Designing a helical minibinder against a damage-inducible protein

The target was a damage-inducible protein from the PVC group of bacteria, possibly a single domain of it. The binding site combined a largely hydrophobic helical surface with the adjacent N-terminal strand.

Target sequence: MVVETSRFGKDLERQLRRGRDPRRFAAVMRLLVARQTLPAALRDHALTGPWSGCRDCHVEPDWILIYEVTPTELILHRTGTHSDLF

Starting binder, 93 residues: SKKEELKEFEKQFKKLKKEVDQIQKEADKLLKNPATIEEVKKLLKRIEEVKNEKVRALASDFPENHRSVDLHAQLLFIRAKLKIKLKKLEAAQ

The two are predicted to dock like this:
């Protein structure tokens, strides 16, 4: 099951104003809900520190999704450029 | 059986996809034309209901079929576009 945070919603508005392609995001979501290994090009990796327990993948080279996978949920935390998120 | 479960999923998915596509059409109309704050808020409320109740139920009832994520993603982007429109309308108030 997919859930998103309120902050993710605001992040997504910003990416749409920048002209991001929804289809690329949807393709990544399909892989994540299926618990499939992401293609290497997405540079998926675990985060540490304040984001411990979350992962970072690159929907596009400078379009990041910060997400968390639990046994029952895919949680969409944040999305945006490196500058937006870090 | 597996075959009967797939047939039932396809039936429910097609019905829900039709509803989400109708929401898409209504949103496109509000985005391309003058719209009131009330009209946009009403559609946003319907999006939340469909996403949180119907799409969630489809995913829960058929946990091995991940196609419901396409409907979830579609609704997320419709909602984001409508929220952008709403902010513009409220700023002009």
């Amino acid at each position: 099951m997919v859930v998103e945070t309120s902050r993710f919603g605001k992040d997504l508005e910003r990416q749409l104003r920048r002209g991001r392609d929804p289809r690329r995001f949807a393709a990544v979501m399909r892989l994540l809900v299926a618990r499939q290994t992401l293609p290497a090009a997405l540079r998926d990796h675990a985060l540490t520190g304040p984001w411990s327990g979350c992962r970072d993948c690159h929907v596009e080279p400078d379009w990041i999704l910060i997400y968390e996978v639990t046994p029952t949920e895919l949680i969409l935390h944040r999305t945006g450029t490196h500058s937006d998120l870090f | 059986s597996k075959k009967e479960e797939l047939k039932e999923f396809e039936k429910q998915f097609k019905k829900l996809k039709k509803e989400v596509d109708q929401i898409q059409k209504e949103a496109d109309k509000l985005l391309k034309n003058p719209a009131t704050i009330e009209e946009v808020k009403k559609l946003l409320k319907r999006i939340e209901e469909v996403k949180n109740e119907k799409v969630r139920a489809l995913a829960s009832d058929f946990p091995e079929n991940h196609r419901s994520v396409d409907l979830h993603a579609q609704l997320l982007f419709i909602r984001a576009k409508l929220k952008i429109k709403l902010k513009k309308l409220e700023a002009a108030q």

The binder's third helix made most of the contacts, running from target Val33 and Ala34 past Met29 and Phe25 to Leu12 and Glu13. Its second helix reached target Met1 and Glu4. All structures and binding changes described here were computed, and none was measured in the laboratory. Every swap was made in the binder, and each mutant was built on and compared with the running best, initially the starting design.

The first mutant combined Val69→Trp and Phe77→Met, and its predicted affinity was much lower. Binder Val69 had nestled against target Met29, Arg30 and Val33, whereas tryptophan reached toward Met1, Val2 and Arg35. Methionine lost phenylalanine's contact with target Leu12, and the salt bridge from binder Asp70 to target Arg30 disappeared. The bulky indole may have displaced the helix.

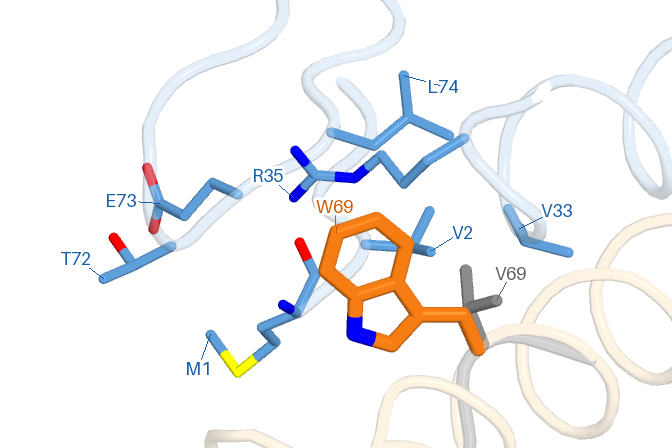
Val69→Trp near target Met1, Val2, Val33 and Arg35, with the old binder laid onto the new pose, the old side chain gray, the new one orange and target residues blue. These views use one predicted model apiece and draw its polar contacts as dashes; the description keeps to bonds found in a majority of the models.

His66→Tyr was predicted to be neutral. Either ring lay against target Val33 and Ala34, so the larger one apparently added little.

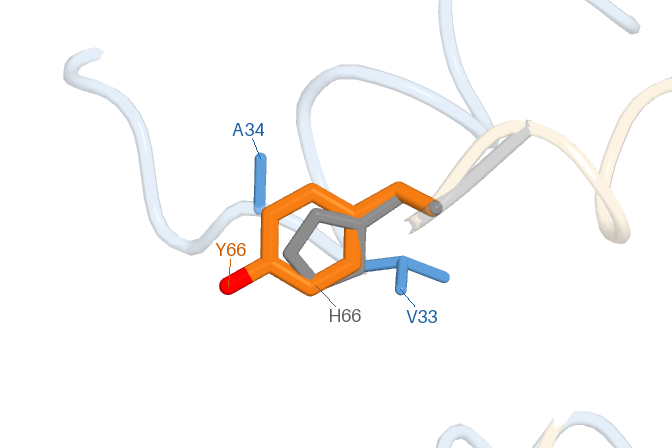
His66→Tyr beside target Val33 and Ala34.

With Phe77→Val and Ala80→Pro, computed binding fell sharply. Phenylalanine had spanned a hydrophobic patch of target Leu12, Leu16, Pro22 and Phe25, but valine reached only Leu16 and Pro22. Proline also lost target Leu12 and, lacking a backbone amide hydrogen, may have strained the helix.

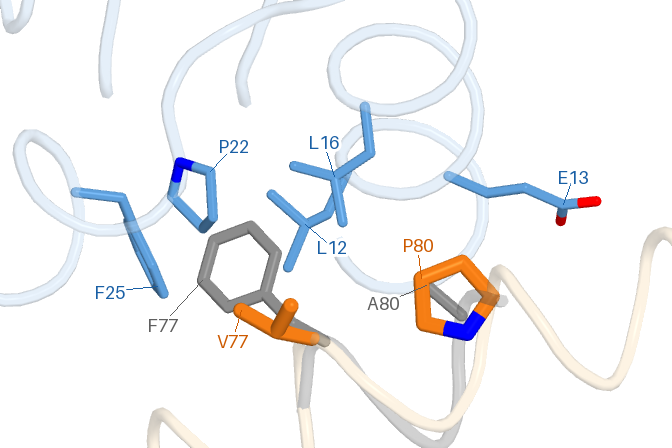
Phe77→Val and Ala80→Pro with target Leu12, Glu13, Leu16, Pro22 and Phe25.

Ala73→Gly together with Leu76→Phe was predicted to be strongly deleterious. Alanine had touched target Ala26 and Met29, and leucine target Glu4. The mutant could not be placed reliably on the target, so its contacts offered no explanation.

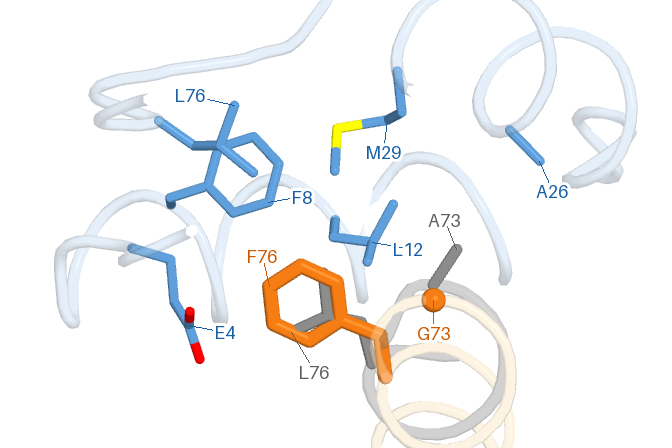
Ala73→Gly and Leu76→Phe with target Glu4, Phe8, Leu12, Ala26 and Met29.

Arg56→Gln left predicted affinity essentially unchanged. Glutamine, on the second helix, kept the contact with target Met1 and added a hydrogen bond to the backbone of Val2, without evident benefit.

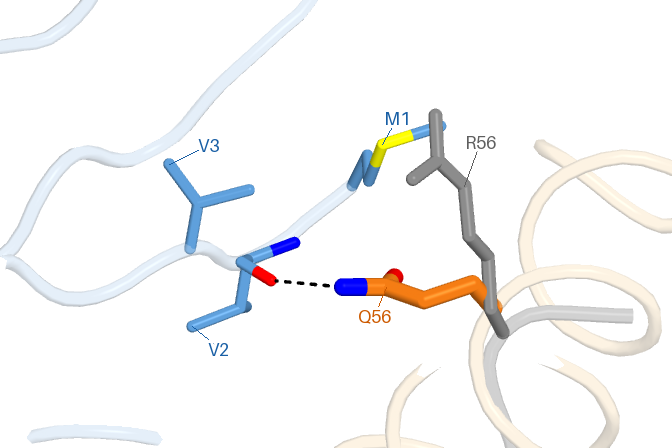
Arg56→Gln beside target Met1, Val2 and Val3.

For Lys51→Leu with His72→Gln, the predicted effect was negative. Target Glu4 lost both a salt bridge from the lysine and a hydrogen bond from the histidine. Leucine found no lasting contact, and glutamine bonded to the backbone of target Val2 instead. Leaving the carboxylate with fewer partners was a plausible cost.

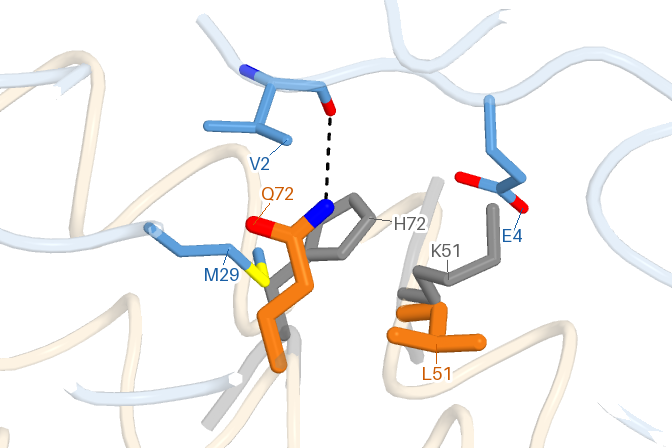
Lys51→Leu and His72→Gln with target Val2, Glu4 and Met29.

Val69→Ala and His72→Arg lowered computed binding. Arginine formed a salt bridge with target Glu4, bonded to the Val2 backbone and reached Met29, while alanine gave up target Arg30 and Val33. The added contacts thus did not ensure a gain, though neither swap could be blamed individually.

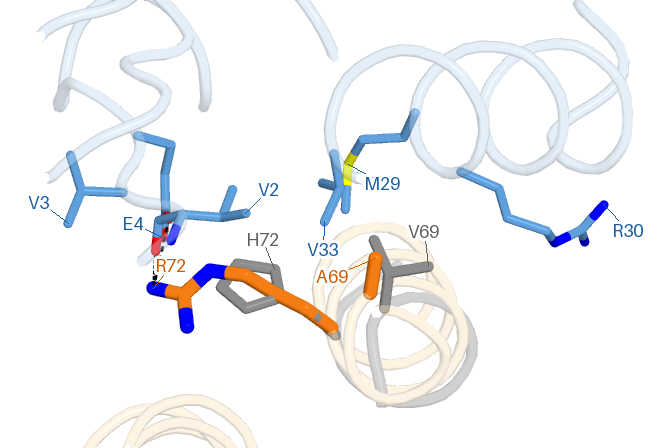
Val69→Ala and His72→Arg with target Val2, Glu4, Met29, Arg30 and Val33.

Ala73→Asp raised predicted affinity, and this mutant became the running best. Where alanine had touched target Ala26 and Met29, aspartate lay against Phe25 and Met29. One turn along the helix, binder Leu76 gained target Phe8 and Leu12, although binder Ala80 lost target Glu13. The helix may have settled more snugly onto the hydrophobic surface, but the contacts did not explain why an acidic residue suited this spot.

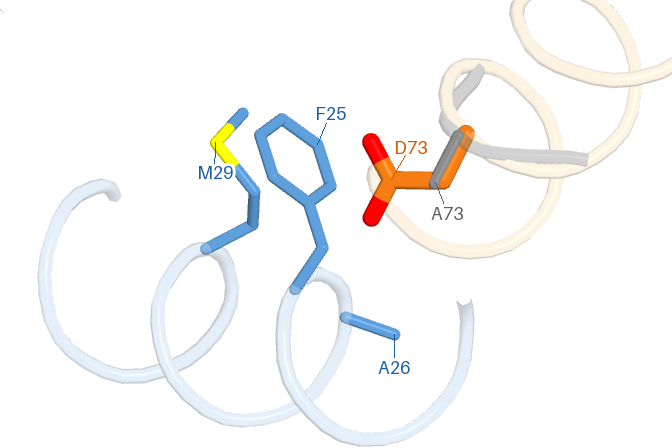
Ala73→Asp with target Phe25, Ala26 and Met29.

Arg56→His had no appreciable predicted effect. Like glutamine, histidine retained target Met1 and bonded to the Val2 backbone, suggesting a position tolerant of different polar side chains.

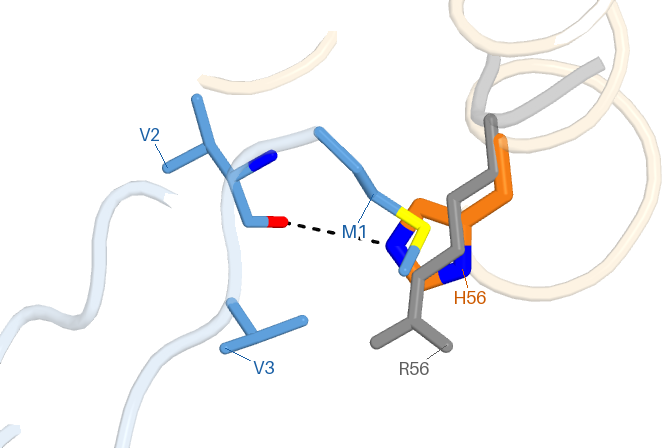
Arg56→His beside target Met1, Val2 and Val3.

Computed binding went down with Asp73→Asn and Ile84→Ser. Asparagine kept target Met29 but lost Phe25, and binder Leu76 withdrew from target Phe8 and Leu12. The short serine only grazed target Glu13 and Arg17, against which isoleucine had rested. Either loss of packing could have mattered.

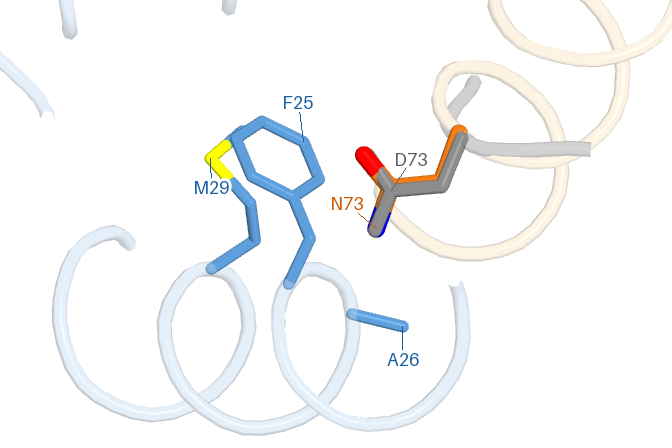
Asp73→Asn with target Phe25, Ala26 and Met29.

The pair His66→Lys and Asp73→Tyr had a large negative predicted effect. Lysine preserved the contacts with target Val33 and Ala34, and tyrosine kept Phe25 and Met29 while hydrogen bonding to Glu4. However, binder Lys51, Arg56 and His72 lost their respective contacts with target Glu4, Met1 and Val2. The large ring may have crowded the binder away from the strand.

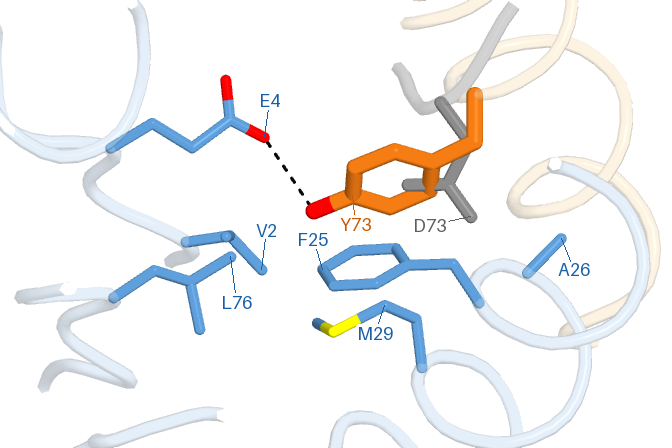
Asp73→Tyr with target Val2, Glu4, Phe25, Ala26 and Met29.

Leu76→Thr was predicted to be deleterious. Leucine had fitted among target Glu4, Phe8, Leu12 and Phe25, whereas threonine reached only Glu4, to which it hydrogen bonded. Because this was a single swap, it suggested directly that a polar bond could not replace the hydrophobic packing here.

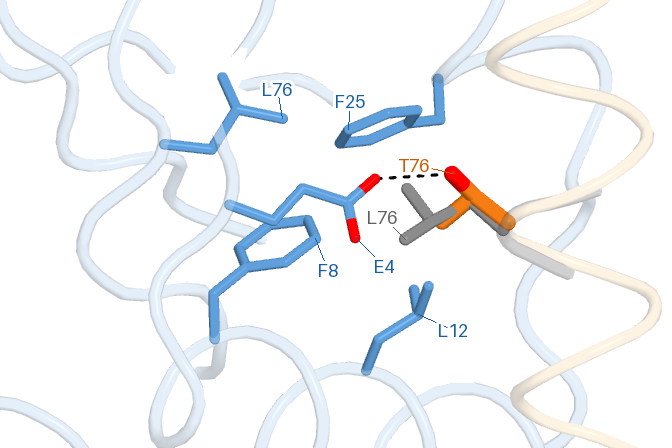
Leu76→Thr with target Glu4, Phe8, Leu12 and Phe25.

Val69→Ala combined with His72→Tyr was neutral in the prediction. Tyrosine kept histidine's contact with target Val2 and hydrogen bond to Glu4, and extended to Met29 and the target's own Leu76. Alanine retained only target Val33. A gain at one position may have offset a loss at the other.

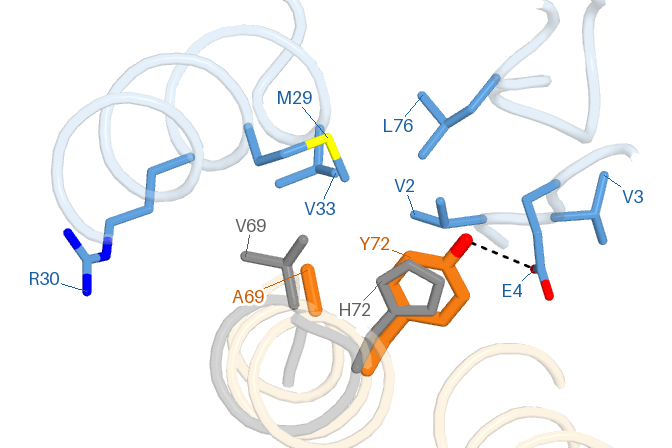
Val69→Ala and His72→Tyr with target Val2, Glu4, Met29, Arg30, Val33 and Leu76.

Predicted affinity was lower for Arg56→Gln with Phe77→Leu. Glutamine made the same contacts as before, but leucine fell short of target Phe25, and binder Leu76 lost target Phe8. Since the glutamine swap alone had earlier appeared neutral, loss of the aromatic ring was the likelier cause.

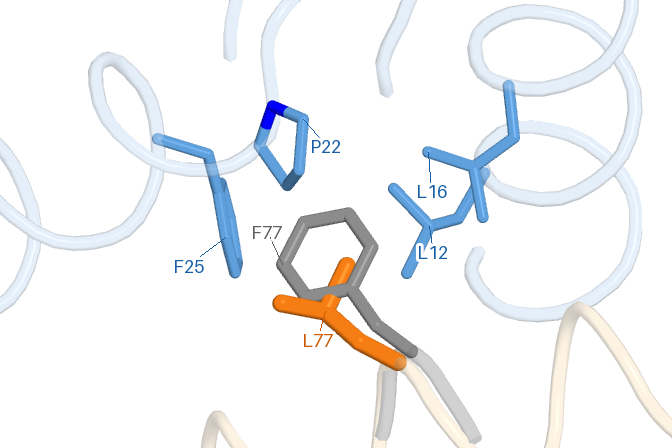
Phe77→Leu with target Leu12, Leu16, Pro22 and Phe25.

Arg56→Val and Leu76→Gln sent computed binding far down. Valine scarcely reached target Met1, and glutamine kept only target Leu12, losing Glu4, Phe8 and Phe25. As with threonine, a polar group seemed ill suited to leucine's hydrophobic surroundings, although the valine may have contributed.

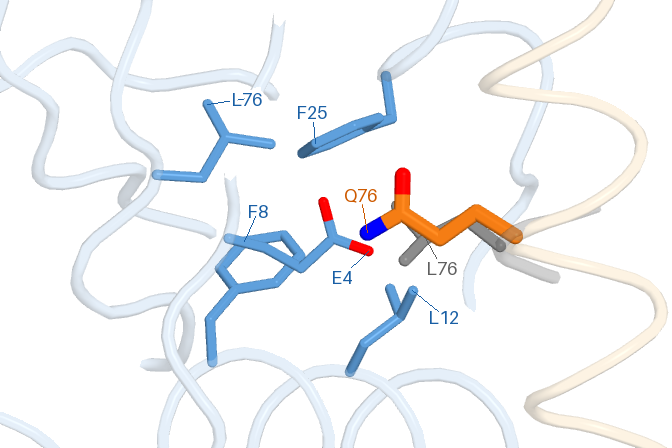
Leu76→Gln with target Glu4, Phe8, Leu12 and Phe25.

His66→Glu with Asp73→Ala was predicted to be deleterious. Glutamate left target Val33 and Ala34 for Arg30, and alanine exchanged Phe25 and Met29 for Ala26. Binder Leu76 again lost target Phe8 and Leu12, consistent with undoing the earlier aspartate swap.

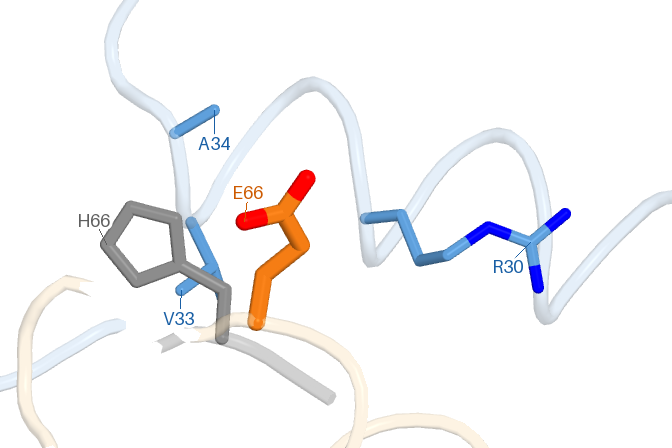
His66→Glu with target Arg30, Val33 and Ala34.

Leu76→Arg and Lys83→Arg gave a much lower predicted affinity. The arginines formed salt bridges with target Glu4 and Glu13, respectively. Yet position 76 lost target Phe8, binder Lys51 lost its bridge to Glu4, and binder Ala80 lost target Leu12. Placing a charge among hydrophobic residues probably cost more than the new pairs returned.

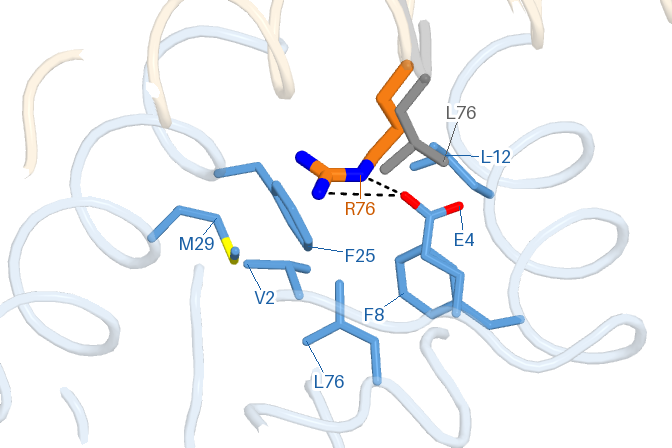
Leu76→Arg with target Glu4, Phe8, Leu12 and Phe25.

Arg56→Gln together with His72→Tyr was predicted to be beneficial, and this mutant became the running best. Glutamine held target Met1 and bonded to the Val2 backbone. Tyrosine preserved the contacts with target Val2 and Glu4 and added Met29 and Leu76, this time with binder Val69 intact. The earlier neutrality of glutamine pointed to tyrosine as the main contributor, but tyrosine was never tested alone.

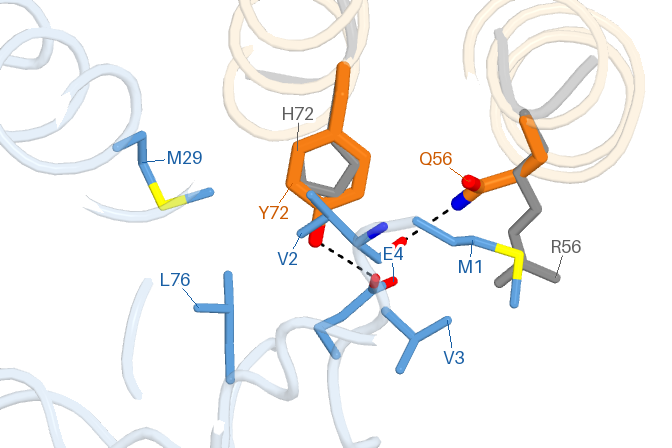
Arg56→Gln and His72→Tyr with target Met1, Val2, Glu4, Met29 and Leu76.

This mutant was the best overall, carrying Arg56→Gln, His72→Tyr and Ala73→Asp. Its interface was modelled with confidence, and its predicted affinity was higher than that of the starting design.

Final binder: SKKEELKEFEKQFKKLKKEVDQIQKEADKLLKNPATIEEVKKLLKRIEEVKNEKVQALASDFPENHRSVDLYDQLLFIRAKLKIKLKKLEAAQ

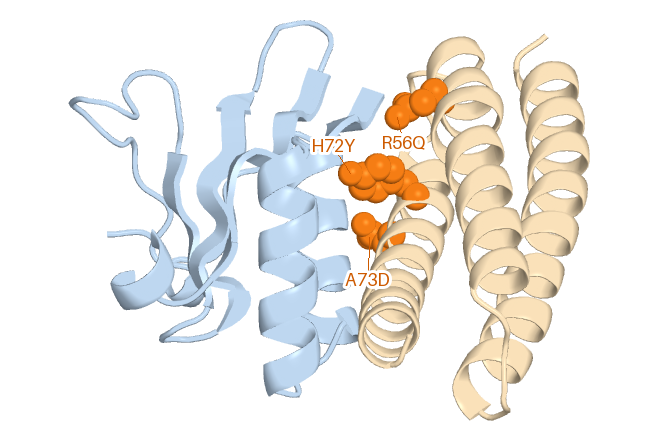
The final complex, with the target pale blue, the binder pale orange and the side chains that differ from the start as orange spheres.

Against this target, the predictions favored a helix with a hydrophobic center: binder Leu76 against target Phe8, Leu12 and Phe25, Phe77 across target Leu12, Leu16, Pro22 and Phe25, and the compact Val69 beside target Met29, Arg30 and Val33. Aspartate was preferred at binder position 73, next to target Met29, and apparently tyrosine at 72, where it could both pack and hydrogen bond. Salt bridges bordered this center, from binder Lys51 and Arg79 to target Glu4, Asp70 to target Arg30, and Lys87 to target Glu13, though their separate worth was untested. Binder position 56 tolerated arginine, glutamine or histidine, and 66 either histidine or tyrosine. The predictions argued against polar or charged residues at binder position 76 and, on the evidence of paired swaps only, against smaller side chains at 77, bulky rings at 69 or 73, and glycine or proline within the binding helix.